# Interface mutations in an antibody Fv designed against UPF0235 protein C0608_04905

The target is UPF0235 protein C0608_04905 from a Deltaproteobacteria bacterium.

Target sequence: MPALPPWLTSSPDGLLLSIWAKPRASRTKLAGERDGALAVALAAPPVDGEANAELVKFFSKLLGTPKKNISVAKGATGRSKTLLISGVSEEEALKILTAY

Starting Fv, numbered sequentially along each chain: VH: EVQLLESGGGLVQPGGSLRLSCAASGFTDDNTEESWVRQAPGKGLEWVSAIYVSTGKTYYADSVKGRFTISRDNSKNTLYLQMNSLRAEDTAVYYCAKREIVRLEPDFWGQGTLVTVSS VL: DIVMTQSPDSLAVSLGERATINCKSSQSLKYPNVPGNLLAWYQQKPGQPPKLLIYWADNRASGVPDRFSGSGSGTDFTLTISSLQAEDVAVYYCQQLYSAVRTFGQGTKVEIK

Modelled complex:
């Protein structure tokens, strides 16, 4: 089995994605890794609901799954967040999230 | 309003079979886990089986593997539990439960149906 | 299957006092690099189906009074009722959701002393 990066975990409910969110960016983009989390620059102010909504929107588009299949399972307030993502395979997510 | 209604319980002899049904109404999201949980009289809760509706994956407790089969009819939005080779220790109230996977929040539960396995 | 063990089996607490229920799992309920623990707490009153109180070890479900709190990590978890009310008389169960094959603890009966 291929080794998963520290920010991607499979669970019975779907993929768990560990995020370090960096608000107030000019555009939302993947920004490497921080302390075992996937760093994401967010084009959103550092307001709890707006940052979370931008993350859900970003990963929905990036991974090709509806927004309703993504939730912030942990860290709704704060920069360290865990997303639950259903409807995307481990292989598909890994390919997309590690590509340039 | 979301509602779950179990049916099909009753008295059956050891070695017999029974099929439980759980009819669901009021749900709008089909990305769910649906499960059976049982409770013997005066005893605790025991998880029995679950199905992930979107993928069709099924899971069973060791105590029922090979004897029970979970399934559903998507057109009727109805969950089933086929119970074969019944034993006295299968006597319990059987609850169905439904969980919307992404929401993480409260389950929906039926009121239960009693299965009694006795000579 | 993951074995869940609760203690005590029963607990008598005076109204307004703190009730504490422990739950131990046979293995860690924490995925590596995921901060949450896949444990839930349920309340069951006589003649009723179970009701979810806590999910992911420490998140209170909607509509659950704030006197209920969950804590713990790895293999050791606690449900606390900070000020027991008459309506809290019930049996409480922990459940692991780490594995797709879920398991419950044996239950803890809470009574008024």

All structures and binding outcomes described here are computational predictions, and none has been measured.

## The CDR1 loops and the Asp13 region

The first trial combines a heavy-chain (H:) and a light-chain (L:) mutation, H:I101L/L:Y31F. H:Ile101 rests against target Asp13, and L:Tyr31 covers target Thr9, Ser11 and Leu16. The variant ranks worse than the starting design, which remains the template, meaning the best design so far. Both new side chains keep the same partners, although L:Val34 loses target Thr9 and H:Asn31 gains a hydrogen bond to target Asn69. These small shifts do not clearly explain the decline, and neither mutation can be blamed alone.

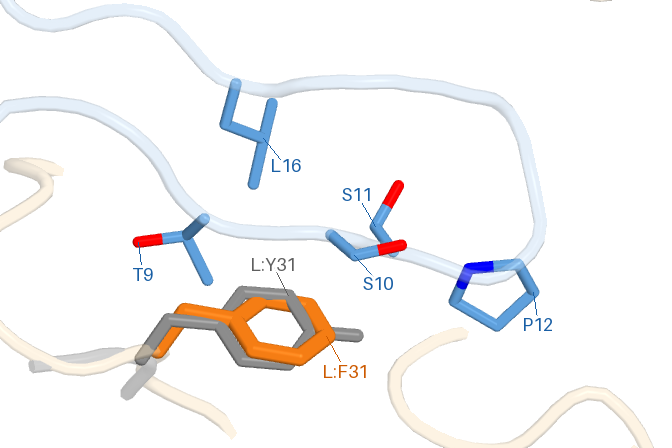
L:Y31F beside target Thr9, Ser11 and Leu16, with the old side chain in gray, the new one in orange and target residues in blue. Throughout, dashed lines are the polar contacts of just the one model drawn; some don't hold up in repeat predictions, and the text doesn't count them.

H:D29N neutralizes an aspartate that only grazes target Lys68. Predicted affinity is essentially unchanged, and the template is kept. The asparagine is just as marginal a neighbor of the lysine, suggesting that the charge contributes little in this pose.

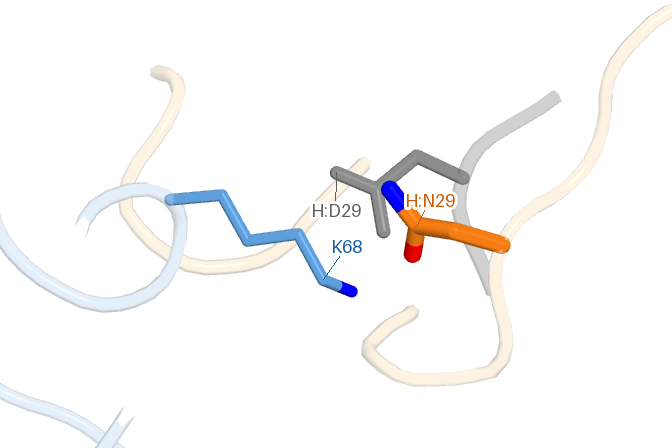
H:D29N near target Lys68.

L:Y31I puts a branched aliphatic side chain in place of the ring lying across target Thr9, Ser11 and Leu16. By the score, the result is inferior to the template. Isoleucine retains only Leu16, and nearby L:Asn33 trades its backbone hydrogen bond with target Ser18 for a bond to the backbone of target Leu8. The shorter residue apparently cannot span the patch.

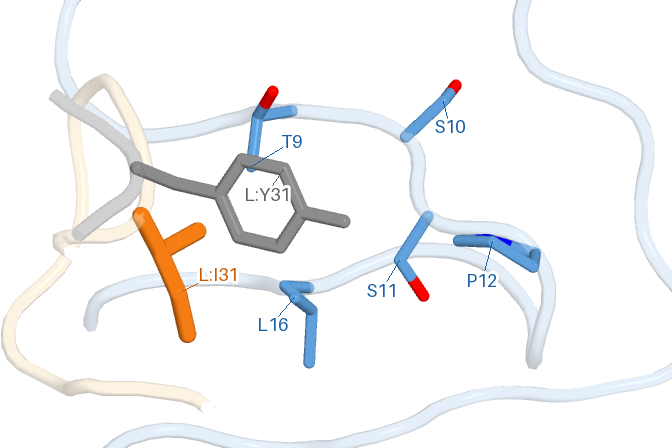
L:Y31I with target Thr9 through Pro12 and Leu16.

In L:V34R, arginine replaces a valine that sits against target Thr9 and Leu16. Predicted affinity decreases sharply. The variant cannot be placed reliably on the target, so its contacts are unknown. A long, charged side chain probably fits poorly where a compact nonpolar one meets a leucine.

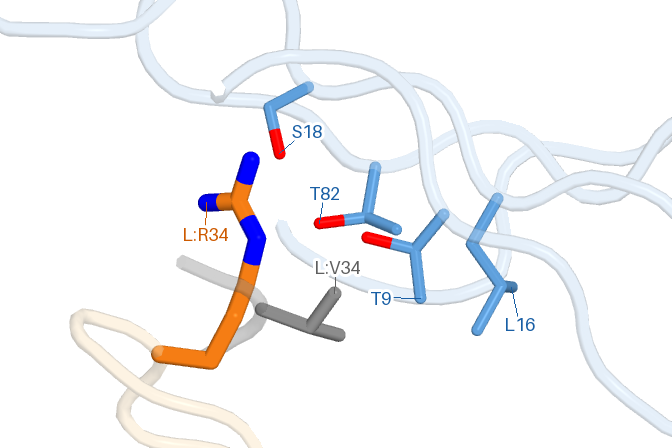
L:V34R superimposed on the earlier design's pose, with target Thr9, Leu16, Ser18 and Thr82.

H:R99S/L:G36N changes an arginine salt-bridged to target Asp13 and a glycine in glancing contact with target Lys74. The pair ranks far worse than the template, and no dependable binding geometry emerges. Losing the salt bridge could be responsible, as could crowding the loop at the glycine position, but the trial cannot separate the two.

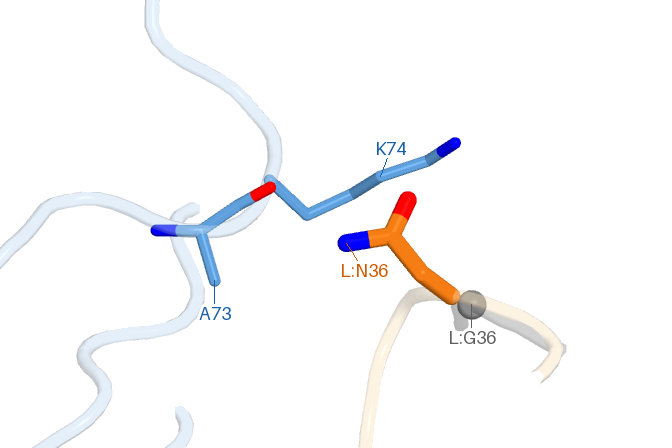
L:G36N overlaid on the earlier design's pose, near target Ala73 and Lys74.

L:Y31S introduces a small polar residue where tyrosine contacts target Thr9, Ser11 and Leu16. A large decrease in predicted affinity follows. Serine hardly reaches Thr9 and Leu16, and L:Asn33 loses its bond to target Ser18, while L:Val34 picks up target Trp7 and Ser18. Since serine fares worse than isoleucine, nonpolar bulk seems to matter here, and a hydroxyl alone is no substitute.

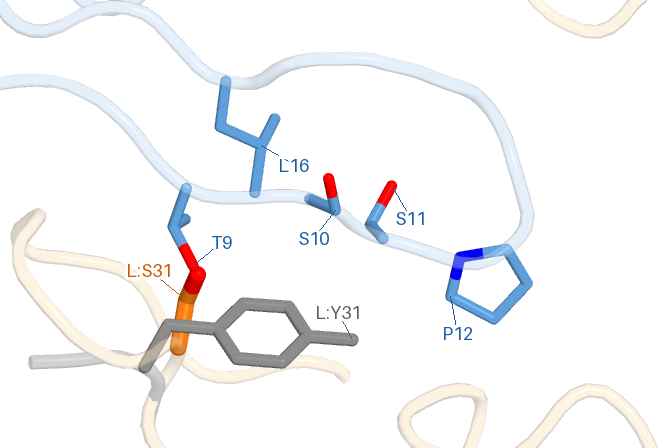
L:Y31S alongside target Thr9, Ser11 and Leu16.

L:R102K exchanges one positive side chain for another at a salt bridge to target Asp13. The variant ranks about level with the template and is not adopted. Lysine makes only faint contact with the aspartate, so this bridge appears dispensable, perhaps because H:Arg99 also pairs with that carboxylate.

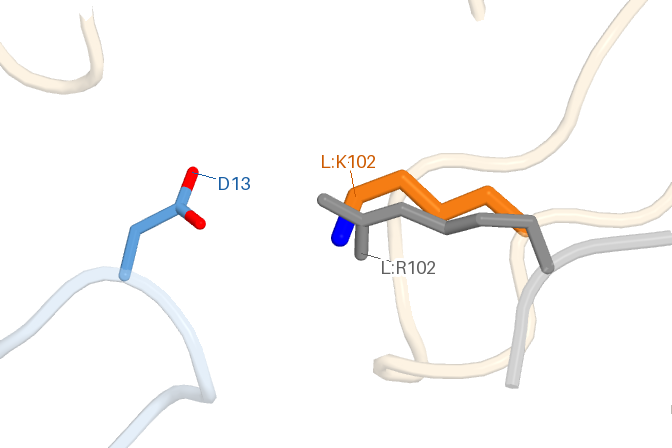
L:R102K beside target Asp13.

## CDR-H3 and the surface around Ser71

H:V102F enlarges a valine that lies against target Asn69, Ile70 and Ser71 and forms a backbone hydrogen bond with Ser71. The variant is far inferior by the score. The backbone bond survives, but phenylalanine leaves the valine's packing partners for target Lys68, and H:Glu33 comes close to the like-charged target Asp13. The bulky nonpolar ring probably cannot settle into this partly polar site.

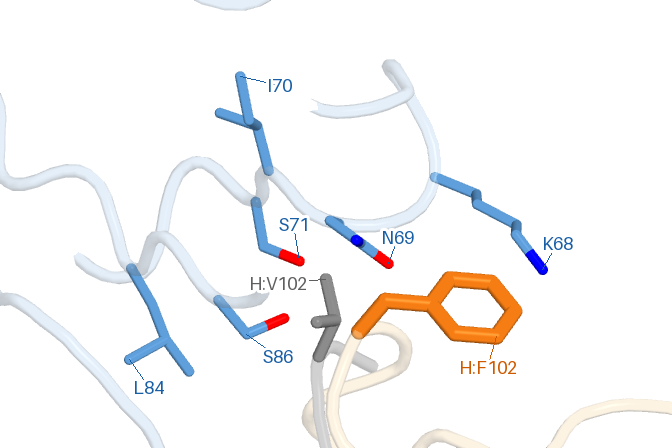
H:V102F with target Lys68 through Ser71, Leu84 and Ser86.

H:E100D/H:V102H shortens a glutamate with no persistent target contact and replaces the same valine, on target Asn69, Ile70 and Ser71, with histidine. Predicted affinity increases, and the double mutant becomes the template. Histidine keeps those packing partners, extends to target Leu84, and hydrogen-bonds to target Ser71, Ser86 and the Asn69 backbone. H:Asn31 also gains bonds to target Asn69 and the Lys68 backbone. Imidazole is smaller than a phenyl ring and can both donate and accept hydrogen bonds, which plausibly suits this surface. However, H:Asp100 could influence the loop despite still lacking a stable contact, so the credit belongs to the pair.

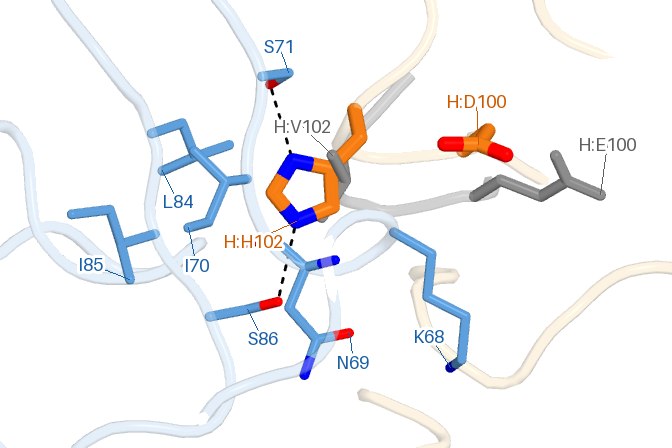
H:E100D/H:V102H with target Lys68 through Ser71 and Leu84 through Ser86.

## Polar contacts at Lys74 and Asn69

L:N59D places a negative charge on a residue that hydrogen-bonds to target Lys74 in the new template. This variant ranks better and is carried forward. The hydrogen bond becomes a salt bridge, alongside the one L:Asp58 makes to the same lysine. Because aspartate has nearly the shape of asparagine, it likely adds electrostatic attraction without requiring repacking.

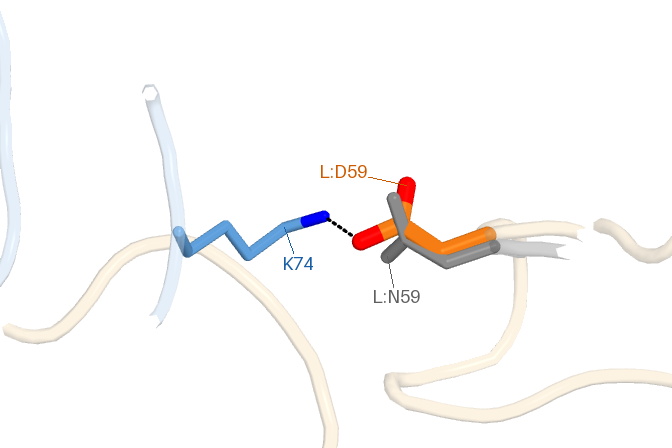
L:N59D next to target Lys74.

H:N31S shortens the asparagine that hydrogen-bonds to target Asn69, Ser86 and the Lys68 backbone. Relative to the template, predicted affinity decreases greatly. Serine holds no lasting contact, and H:His102 loses its bond to the Asn69 backbone. Packing against target Asp13 also passes from H:Tyr52 and H:Ile101 to H:Arg99 and H:Leu104. Such distant changes suggest that the asparagine helps position the heavy chain as a whole.

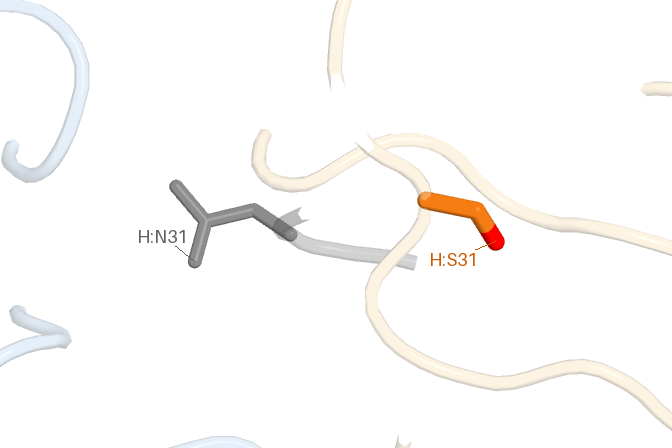
H:N31S with the old binder superimposed on the new pose and no target residue near enough to draw.

H:N31Q/L:D59Q lengthens that hydrogen-bonding asparagine and replaces the aspartate paired with target Lys74. The combination is inferior by the score. H:Gln31 touches target Asn69 and keeps the bond to Ser86, but lacks those to Asn69 and the Lys68 backbone, while L:Gln59 merely brushes Lys74. Either weakened site, or both, could account for the result.

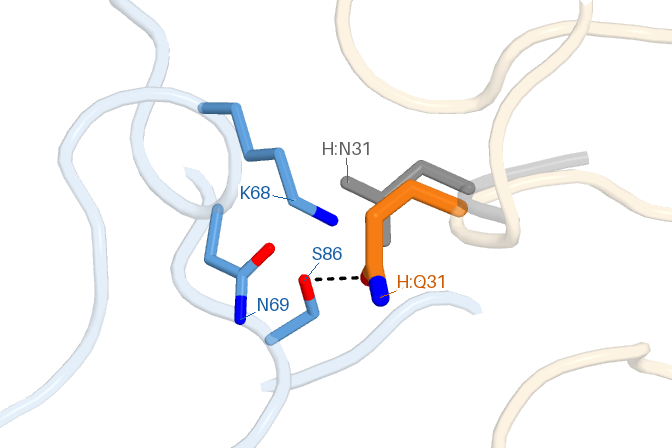
H:N31Q among target Lys68, Asn69 and Ser86.

## CDR-L1 and CDR-L3 along the target strands and loop

L:Y31H tests a different aromatic ring where tyrosine spans target Thr9, Ser11 and Leu16. It ranks worse than the template. Histidine holds only Thr9, although L:Trp56 gains contact with target Ala73. The smaller, more polar ring seems unable to cover the patch, consistent with the isoleucine and serine trials.

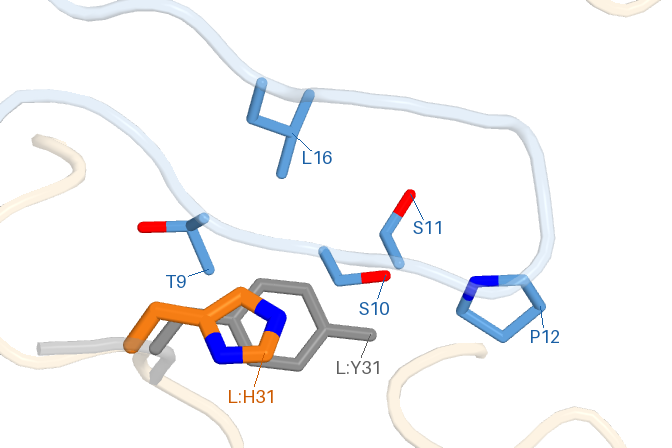
L:Y31H shown with target Thr9, Ser11 and Leu16.

L:P35M replaces a proline that only skims target Lys74, Ser80 and Thr82. The mutant is superior by the score and becomes the template. Methionine lies against Ser80 and forms a backbone hydrogen bond with Thr82, and L:Trp56 gains contact with target Ala73. The benefit may come from both the longer side chain and the freed backbone, since proline restricts loop geometry and has no amide hydrogen to donate.

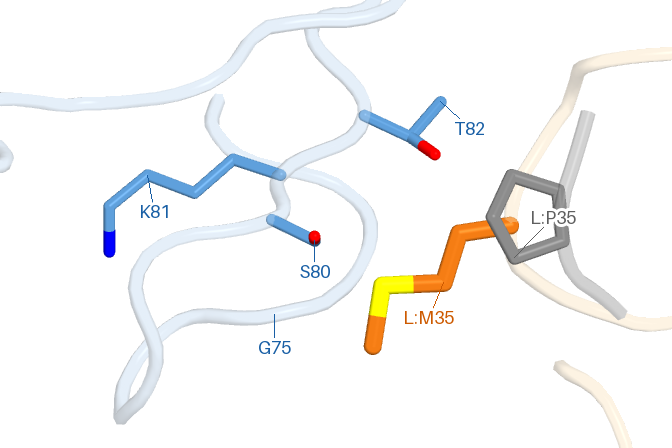
L:P35M beside target Gly75, Ser80, Lys81 and Thr82.

L:R102S removes the charge from the light chain's salt bridge to target Asp13. Predicted affinity stays about the same, and the template is retained. Serine has no consistent contact with the target, supporting the inference from the lysine trial that this arginine adds little.

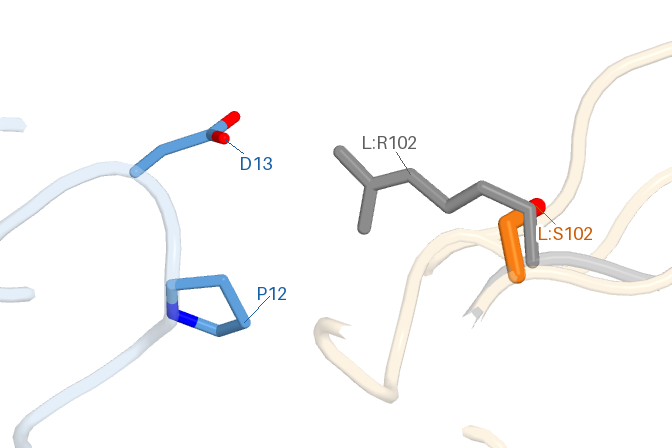
L:R102S with target Pro12 and Asp13.

## The interface as a whole

The best design carries H:E100D/H:V102H/L:P35M/L:N59D. It ranks far better than the starting Fv, and its interface is predicted with confidence.

Final sequence: VH: EVQLLESGGGLVQPGGSLRLSCAASGFTDDNTEESWVRQAPGKGLEWVSAIYVSTGKTYYADSVKGRFTISRDNSKNTLYLQMNSLRAEDTAVYYCAKRDIHRLEPDFWGQGTLVTVSS VL: DIVMTQSPDSLAVSLGERATINCKSSQSLKYPNVMGNLLAWYQQKPGQPPKLLIYWADDRASGVPDRFSGSGSGTDFTLTISSLQAEDVAVYYCQQLYSAVRTFGQGTKVEIK

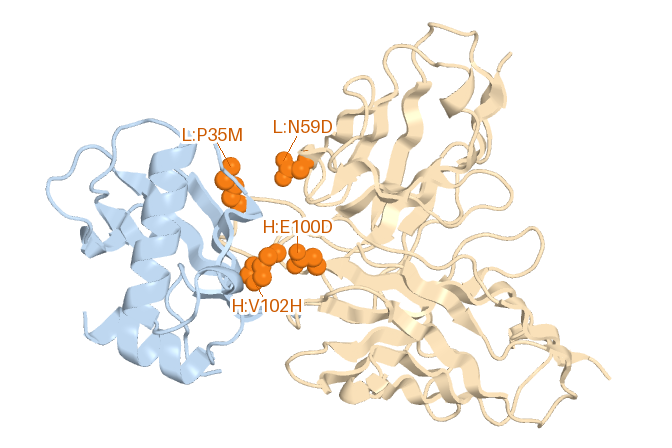
The final complex, with the target in pale blue, the binder in pale orange and side chains that differ from the start as orange spheres.

On the heavy-chain side, the predictions favor well-fitted hydrogen-bonding groups facing target Asn69, Ser71 and Ser86. These are H:Asn31 and H:His102, the latter introduced only together with H:Asp100. On the light-chain side, they favor the broad ring of L:Tyr31 and the compact L:Val34 over target Thr9 and Leu16. They also prefer methionine to proline at L:35, near target Ser80 and Thr82, and a carboxylate at L:59 that joins L:Asp58 at target Lys74.

Modelled salt bridges differ in value. At target Asp13, L:Arg102 is replaceable, whereas H:Arg99 is prudent to keep, although its loss is never tested alone. H:Asp29 and H:Asp30 pair with target Lys68 in the final model, yet neutralizing H:Asp29 in the starting design has little effect.

The predictions argue against smaller residues at L:31, serine at H:31, arginine at L:34 and phenylalanine at H:102. Overall, they favor mutations that preserve existing packing while adding a polar or charged contact matched to a neighboring target group.